Researcher: The target is an antibiotic biosynthesis monooxygenase family protein from Streptomycetaceae, possibly just one domain of it.

Target sequence: MNEVQNNGATPLAVVAVFRLKGDAAEFEQLLAEQGELMQADAGFRFGILARSAESPDTYVNIAWWRDSVSYLTVVRSYAFASRAMSGIGRLADTRIDRLAALEPDGTLLPADGAEQGLLELAAFDLPEDADRAGFEQRLSGQAASLAARDDVAQVALARSLVRPGGYTALSWRTADGPAADDWPAWAAGQETGRYRVVSVVAPVAV

Starting nanobody binder, numbered sequentially along the chain: QVQLVESGGGLVQAGGSLRLSCAASGSLDGALYMGWYRQAPGKQRELVAAINSGGIIVYADSVKGRFTLSRDNAKNTVYLQMNSLKPEDTAVYYCNVNIEANYWGQGTQVTVSS

Modeller: All the structures and binding changes here are computational predictions, not experimental observations.

Researcher: The first round is G30S, in the binder's CDR1, where Gly30 has no lasting contact with the target. How does it look for binding?

Modeller: Unremarkable, with predicted binding about the same. Ser30 finds no steady partner either, so its hydroxyl probably has little to contribute. The starting design remains the parent, the best design so far, on which the next edit is made.

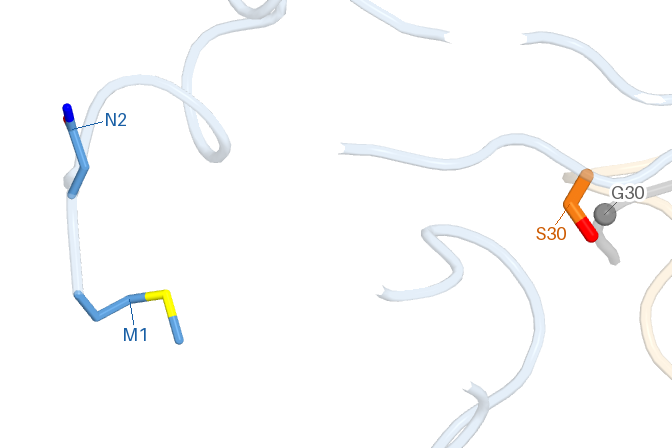
G30S near the target's Met1 and Asn2, with the old side chain in gray, the new one in orange and target residues in blue. Throughout, dashed lines are the polar contacts of just the one model drawn; the description keeps to bonds found in a majority of the models.

Researcher: Val58, in CDR2, rests against the target's Tyr78, Ser82 and Met85. Is V58P likely to make the binder stickier?

Modeller: No, likely far less sticky. The prediction yields no reliable bound arrangement, so there are no new contacts to describe. Proline lacks a backbone NH and restricts the chain's shape, which may disturb the strand that holds this position against the target's helix. Val58 stays.

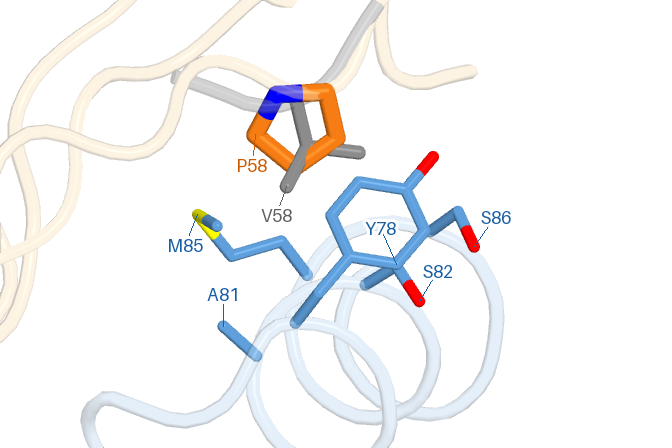
V58P with the target's Tyr78, Ala81, Ser82, Met85 and Ser86.

Researcher: In CDR3, Asn102 lies against the target's Thr94, and their backbones share a hydrogen bond. Evaluate the effect of N102T on affinity.

Modeller: Predicted affinity increases. Thr102 keeps the backbone pairing, adds a side-chain hydrogen bond to the backbone of Thr94, and touches the target's Asp93. Threonine favors an extended chain and holds its hydroxyl close to its own backbone, which plausibly suits a position alongside a target strand. N102T joins the parent.

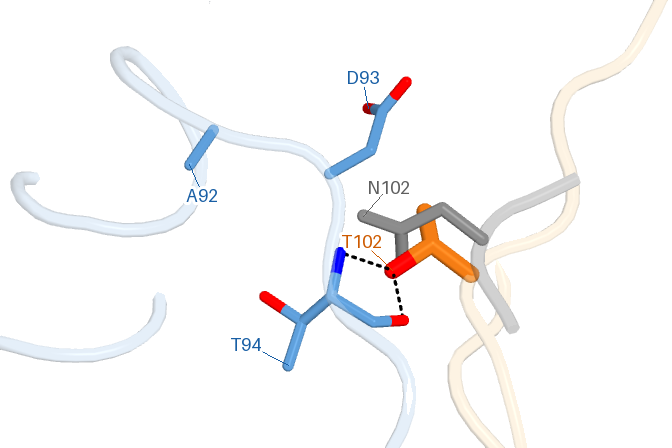
N102T beside the target's Ala92, Asp93 and Thr94.

Researcher: T102K then changes that same threonine, with its hydrogen bonds to the target's Thr94 and its contact with Asp93. How does that look?

Modeller: Poor; predicted binding deteriorates sharply, and no trustworthy placement of the binder emerges. A positive charge near Asp93 might seem attractive, but lysine cannot supply the short-range hydroxyl bond, and its long chain may fit badly here. Without a dependable structure, that is only an inference. The parent keeps Thr102.

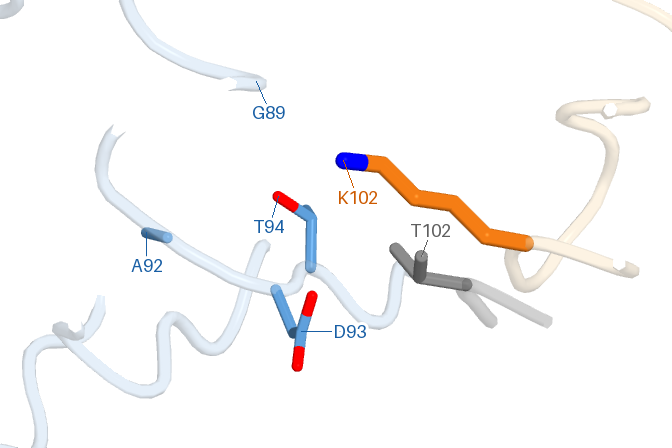
T102K with the target's Gly89, Ala92, Asp93 and Thr94.

Researcher: Asn98, also in CDR3, only grazes the target's Thr94 and Ile96. Is N98L likely to make the binder stickier?

Modeller: Yes, likely much stickier. Leu98 settles against both residues, although the binder's Val58 loses touch with the target's Tyr78. Ile96 and the methyl group of Thr94 offer a nonpolar surface, and leucine probably covers it better than a polar amide that prefers water or hydrogen-bond partners. The parent now carries N98L/N102T.

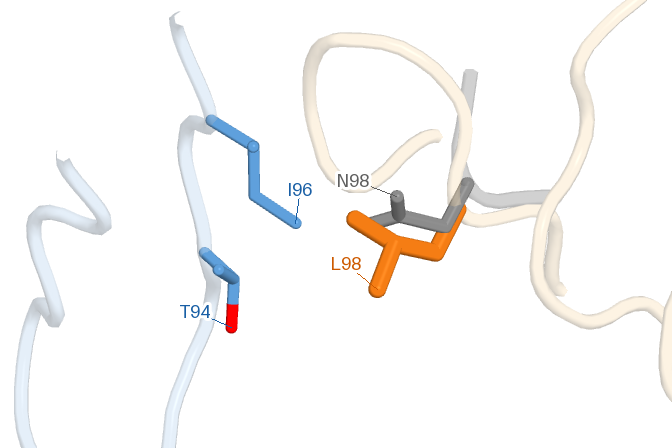
N98L beside the target's Thr94 and Ile96.

Researcher: In this parent, the binder's Val58 touches the target's Ser82 and Met85. What does V58I do to affinity?

Modeller: It has no discernible effect on predicted affinity. Ile58 keeps both contacts and reaches the target's Tyr78, while the binder's Gln44 gains a hydrogen bond to the target's Arg90. Those additions bring no clear benefit. Valine and isoleucine are both branched, nonpolar and comfortable in strands, so they may simply do the same job. The parent is unchanged.

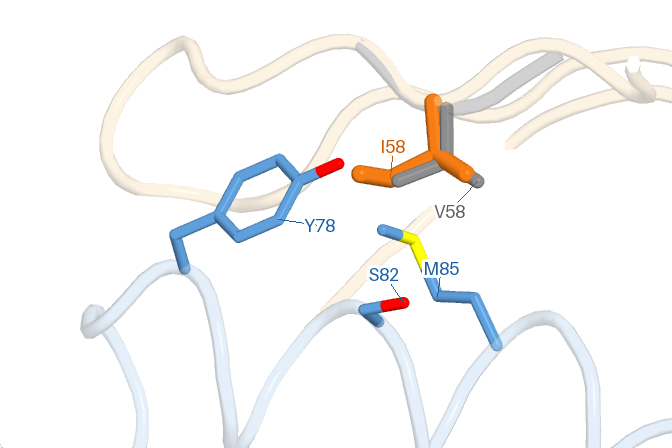
V58I with the target's Tyr78, Ser82 and Met85.

Researcher: Ala101, in CDR3, sits against the target's Arg95. How does A101P look for binding?

Modeller: Poor, with a large predicted loss. Pro101 still touches Arg95, but the backbone hydrogen bond between the binder's Glu100 and the target's Ile96 disappears, and the binder's Asn52 parts from the target's Ala81 and Met85. New hydrogen bonds from the binder's Gln44 to Arg90 and Arg45 to the Ala92 backbone do not compensate. The rigid ring probably distorts the stretch of CDR3 that pairs with the target's strand. Ala101 is retained.

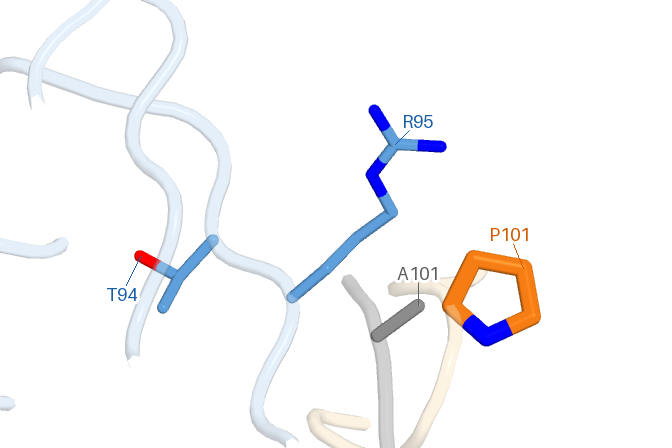
A101P beside the target's Thr94 and Arg95.

Researcher: T102K comes up again, now with Leu98 present. The binder's Thr102 still touches the target's Asp93 and hydrogen-bonds to Thr94. Is the lysine likely to make this parent stickier?

Modeller: No, again likely far less sticky. This time there are contacts to inspect: Lys102 keeps the backbone pairing, lies against Thr94 and hydrogen-bonds to the backbone of the target's Ala92. But the hydroxyl bond and the Asp93 contact are gone, and no salt bridge forms. The binder's Leu98 also leaves Thr94 and its Asn52 leaves Met85, though Val58 regains Tyr78. Lysine seems to loosen the fit beyond its own position, and Thr102 stays.

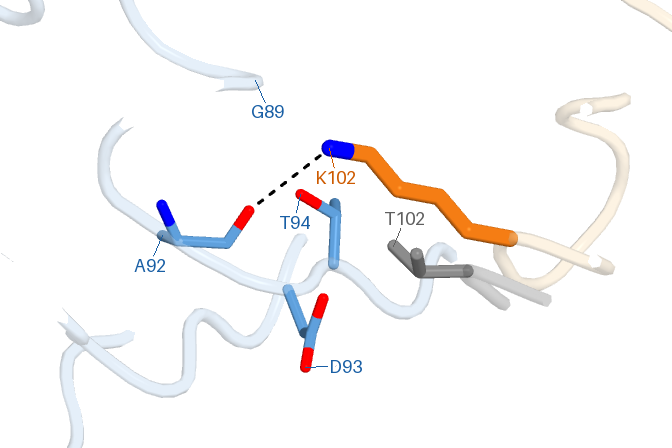
T102K in the Leu98 parent, with the target's Gly89, Ala92, Asp93 and Thr94.

Researcher: Leu32, in CDR1, just brushes the target's Tyr71 and Ile96. Evaluate the effect of L32P on affinity.

Modeller: Predicted affinity decreases greatly. Pro32 has no steady contact with the target, while the binder's Val58 picks up Tyr78. Losing such light contacts hardly explains so large a drop. Proline may also reshape CDR1 and misplace the binder's neighboring Tyr33. The edit is dropped.

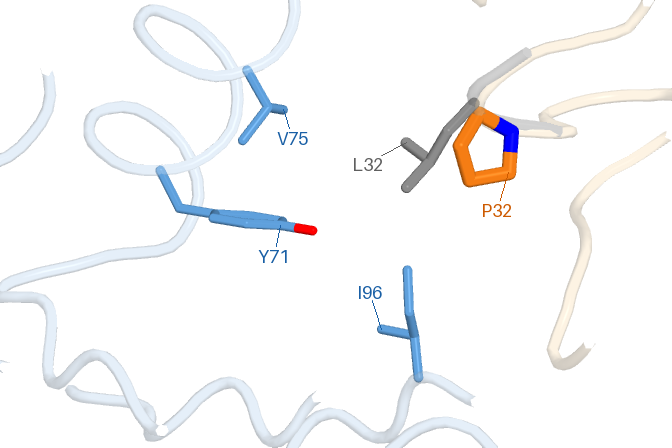
L32P with the target's Tyr71, Val75 and Ile96.

Researcher: Glu100, in CDR3, pairs with the target's Ile96 through a backbone hydrogen bond. How does E100D look?

Modeller: Unremarkable; modelled binding is essentially unchanged. Asp100 makes the same backbone bond and keeps the negative charge. With no steady side-chain contact in either case, shortening the residue by one carbon probably matters little. The parent keeps Glu100.

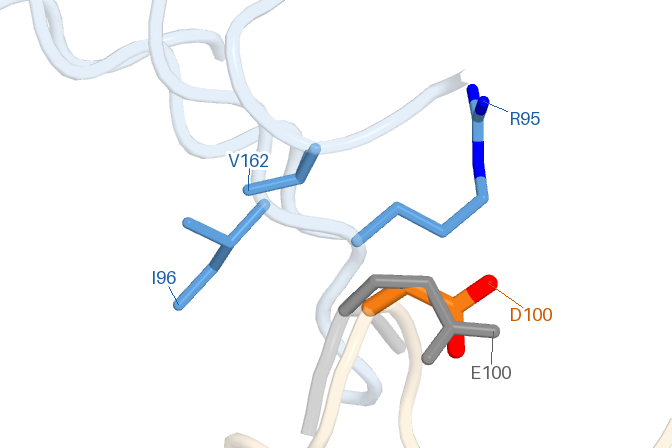
E100D near the target's Arg95, Ile96 and Val162.

Researcher: E100I puts a nonpolar side chain in place of that same glutamate, whose backbone bonds to the target's Ile96. Is it likely to make the binder stickier?

Modeller: No, likely less sticky. Ile100 preserves the backbone bond and even adds a contact with the target's Val162, so the contacts alone do not explain the loss. Glutamate and aspartate fare alike, which suggests that a negative or at least polar group suits this spot, perhaps because the target's Arg95 and Arg163 are nearby. Glu100 stays.

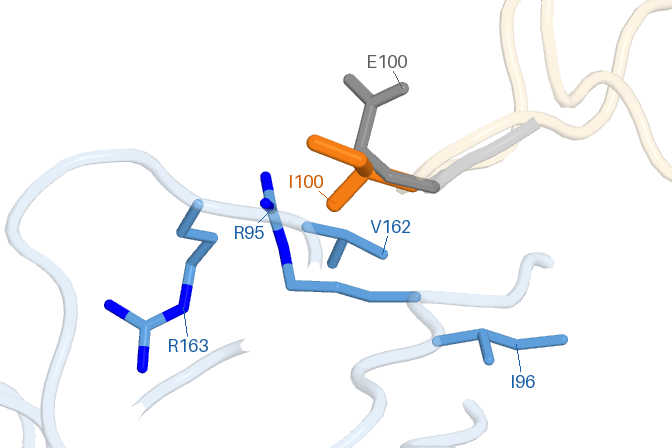
E100I with the target's Arg95, Ile96, Val162 and Arg163.

Researcher: Ser53, in CDR2, hydrogen-bonds to the target's Arg76. How does S53Y affect affinity?

Modeller: No real change in affinity is predicted. Tyr53 lies against Arg76 instead of hydrogen-bonding to it. An aromatic ring can sit favorably along an arginine side chain, so one interaction may replace another of similar worth. The edit is not carried forward.

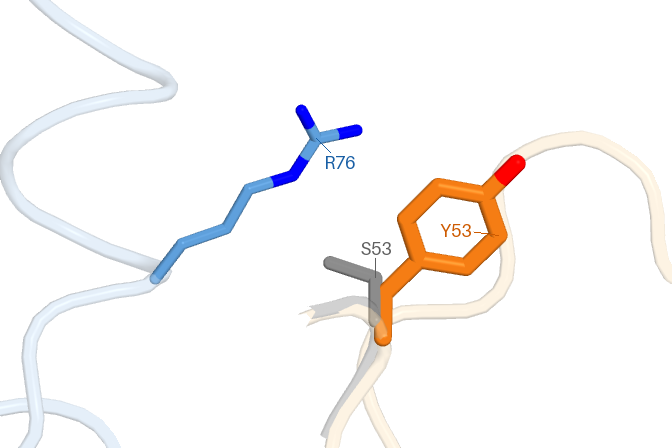
S53Y beside the target's Arg76.

Researcher: Ile56, also in CDR2, leans on the target's Tyr78. How does I56K look for binding?

Modeller: Neutral, with expected binding much as before. Lys56 still meets Tyr78, and the binder's Val58 now does too, while its Asn52 loses the target's Met85. Lysine's carbon chain can probably cover the ring while its charged tip stays in water. The parent retains Ile56.

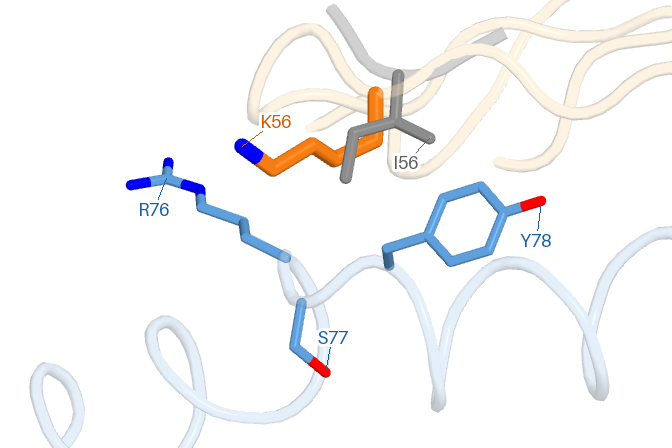
I56K with the target's Arg76, Ser77 and Tyr78.

Researcher: Back in CDR3, Thr102 has its contact with the target's Asp93 and its hydrogen bonds to Thr94. Is T102R likely to make the binder stickier?

Modeller: No, likely much less sticky. Arg102 keeps only the backbone pairing with Thr94. Elsewhere, the binder's Asn52 loses the target's Ala81 and its Val58 gains Tyr78. Like lysine, arginine forms no salt bridge with Asp93, so this position appears to favor a compact polar residue over a long positive one. Thr102 remains.

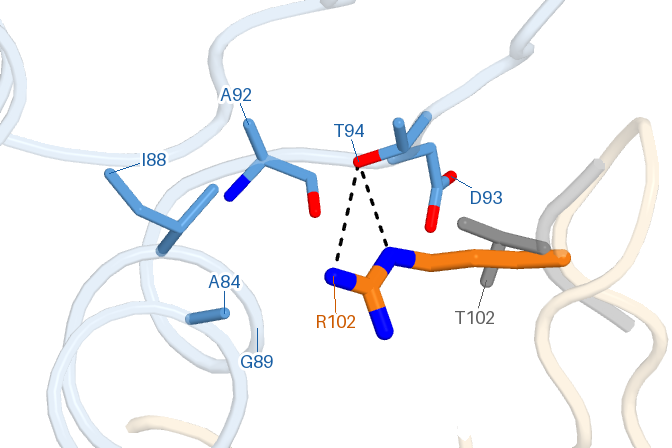
T102R with the target's Ala84, Ile88, Gly89, Ala92, Asp93 and Thr94.

Researcher: Asn52, in CDR2, hydrogen-bonds to the backbone of the target's Arg76 and touches Ala81 and Met85. Evaluate the effect of N52T on affinity.

Modeller: Computed affinity increases. Thr52 gives up those interactions and simply rests against Arg76. Around it, the binder's Leu32 comes to lie on the target's Val75, its Tyr33 hydrogen-bonds to the Val75 backbone, and its Gln44 bonds to Arg90. The shorter side chain may let CDR1 seat more closely against the target's helix, so the benefit is probably indirect. The parent becomes N52T/N98L/N102T.

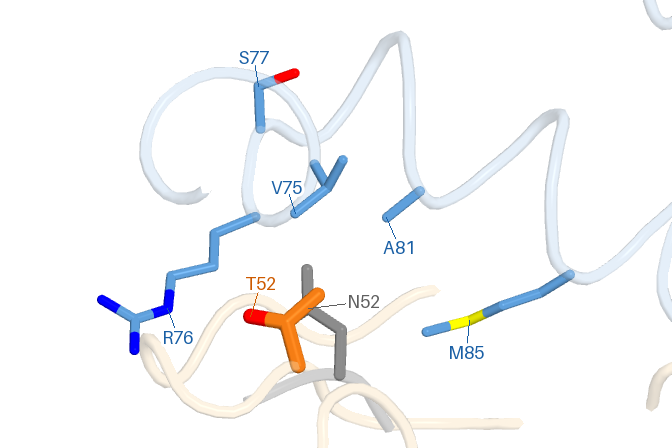
N52T with the target's Val75, Arg76, Ser77, Ala81 and Met85.

Researcher: With the binder's Leu32 now against the target's Val75, how does L32V look?

Modeller: Poor; predicted binding deteriorates. Val32 leaves Val75 and only skims the target's Ile96. The binder's Tyr33 loses its hydrogen bond to Val75 and its contacts with Ala81 and Ala84, although Ile56 gains the target's Ser77. Valine and proline both lack leucine's reach, which may be needed to hold CDR1 in place. Leu32 stays.

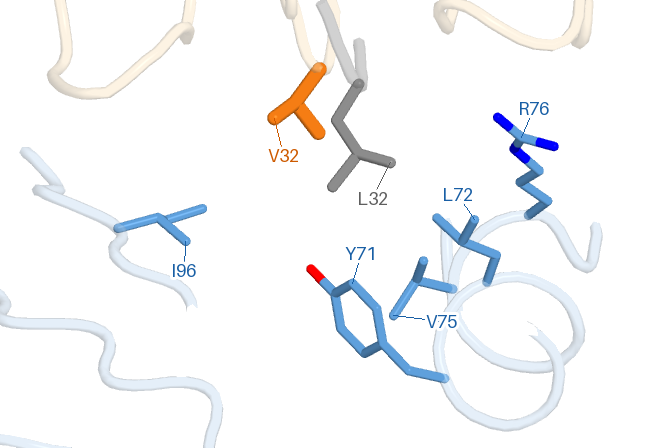
L32V with the target's Tyr71, Leu72, Val75, Arg76 and Ile96.

Researcher: Which design comes out best overall?

Modeller: The one carrying N52T/N98L/N102T. It is predicted to bind far better than the starting nanobody, and its modelled interface is confident.

Final sequence: QVQLVESGGGLVQAGGSLRLSCAASGSLDGALYMGWYRQAPGKQRELVAAITSGGIIVYADSVKGRFTLSRDNAKNTVYLQMNSLKPEDTAVYYCNVLIEATYWGQGTQVTVSS

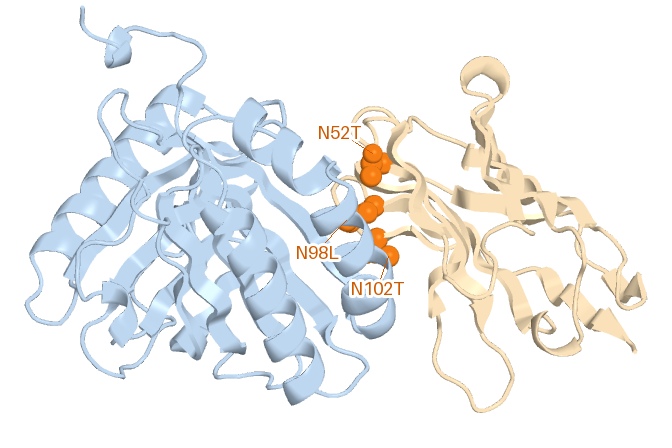
The whole final complex, with the target in pale blue, the binder in pale orange and the side chains that differ from the start as orange spheres.

Researcher: What does this target want from a binder?

Modeller: The predictions favor a binder that grips both a strand and a helical surface. Along the target's strand from Asp93 to Ile96, CDR3 pairs its backbone through positions 100 and 102. It does best with a nonpolar leucine at 98 covering Thr94 and Ile96, an acidic residue at 100, alanine rather than proline at 101, and threonine at 102 bonding to the Thr94 backbone.

On the helical surface, the predictions favor the binder's Leu32 against Val75, a compact threonine at 52, and valine or isoleucine at 58. Positions 53 and 56 tolerate the quite different side chains tried, as does 30 with serine. The target's Met85 is surrounded by the binder's Tyr33, Leu47, Ala50 and Val58. In the framework, Tyr37 and Gln44 hydrogen-bond to the target's Met85 and Arg90, while Arg45 and Trp104 engage Asp93, though no round tests those residues.

The predictions argue against proline at binder positions 32, 58 and 101, lysine or arginine at 102, isoleucine at 100 and valine at 32. They also suggest that an added contact is worth little unless the backbone pairing and the neighboring residues stay well seated.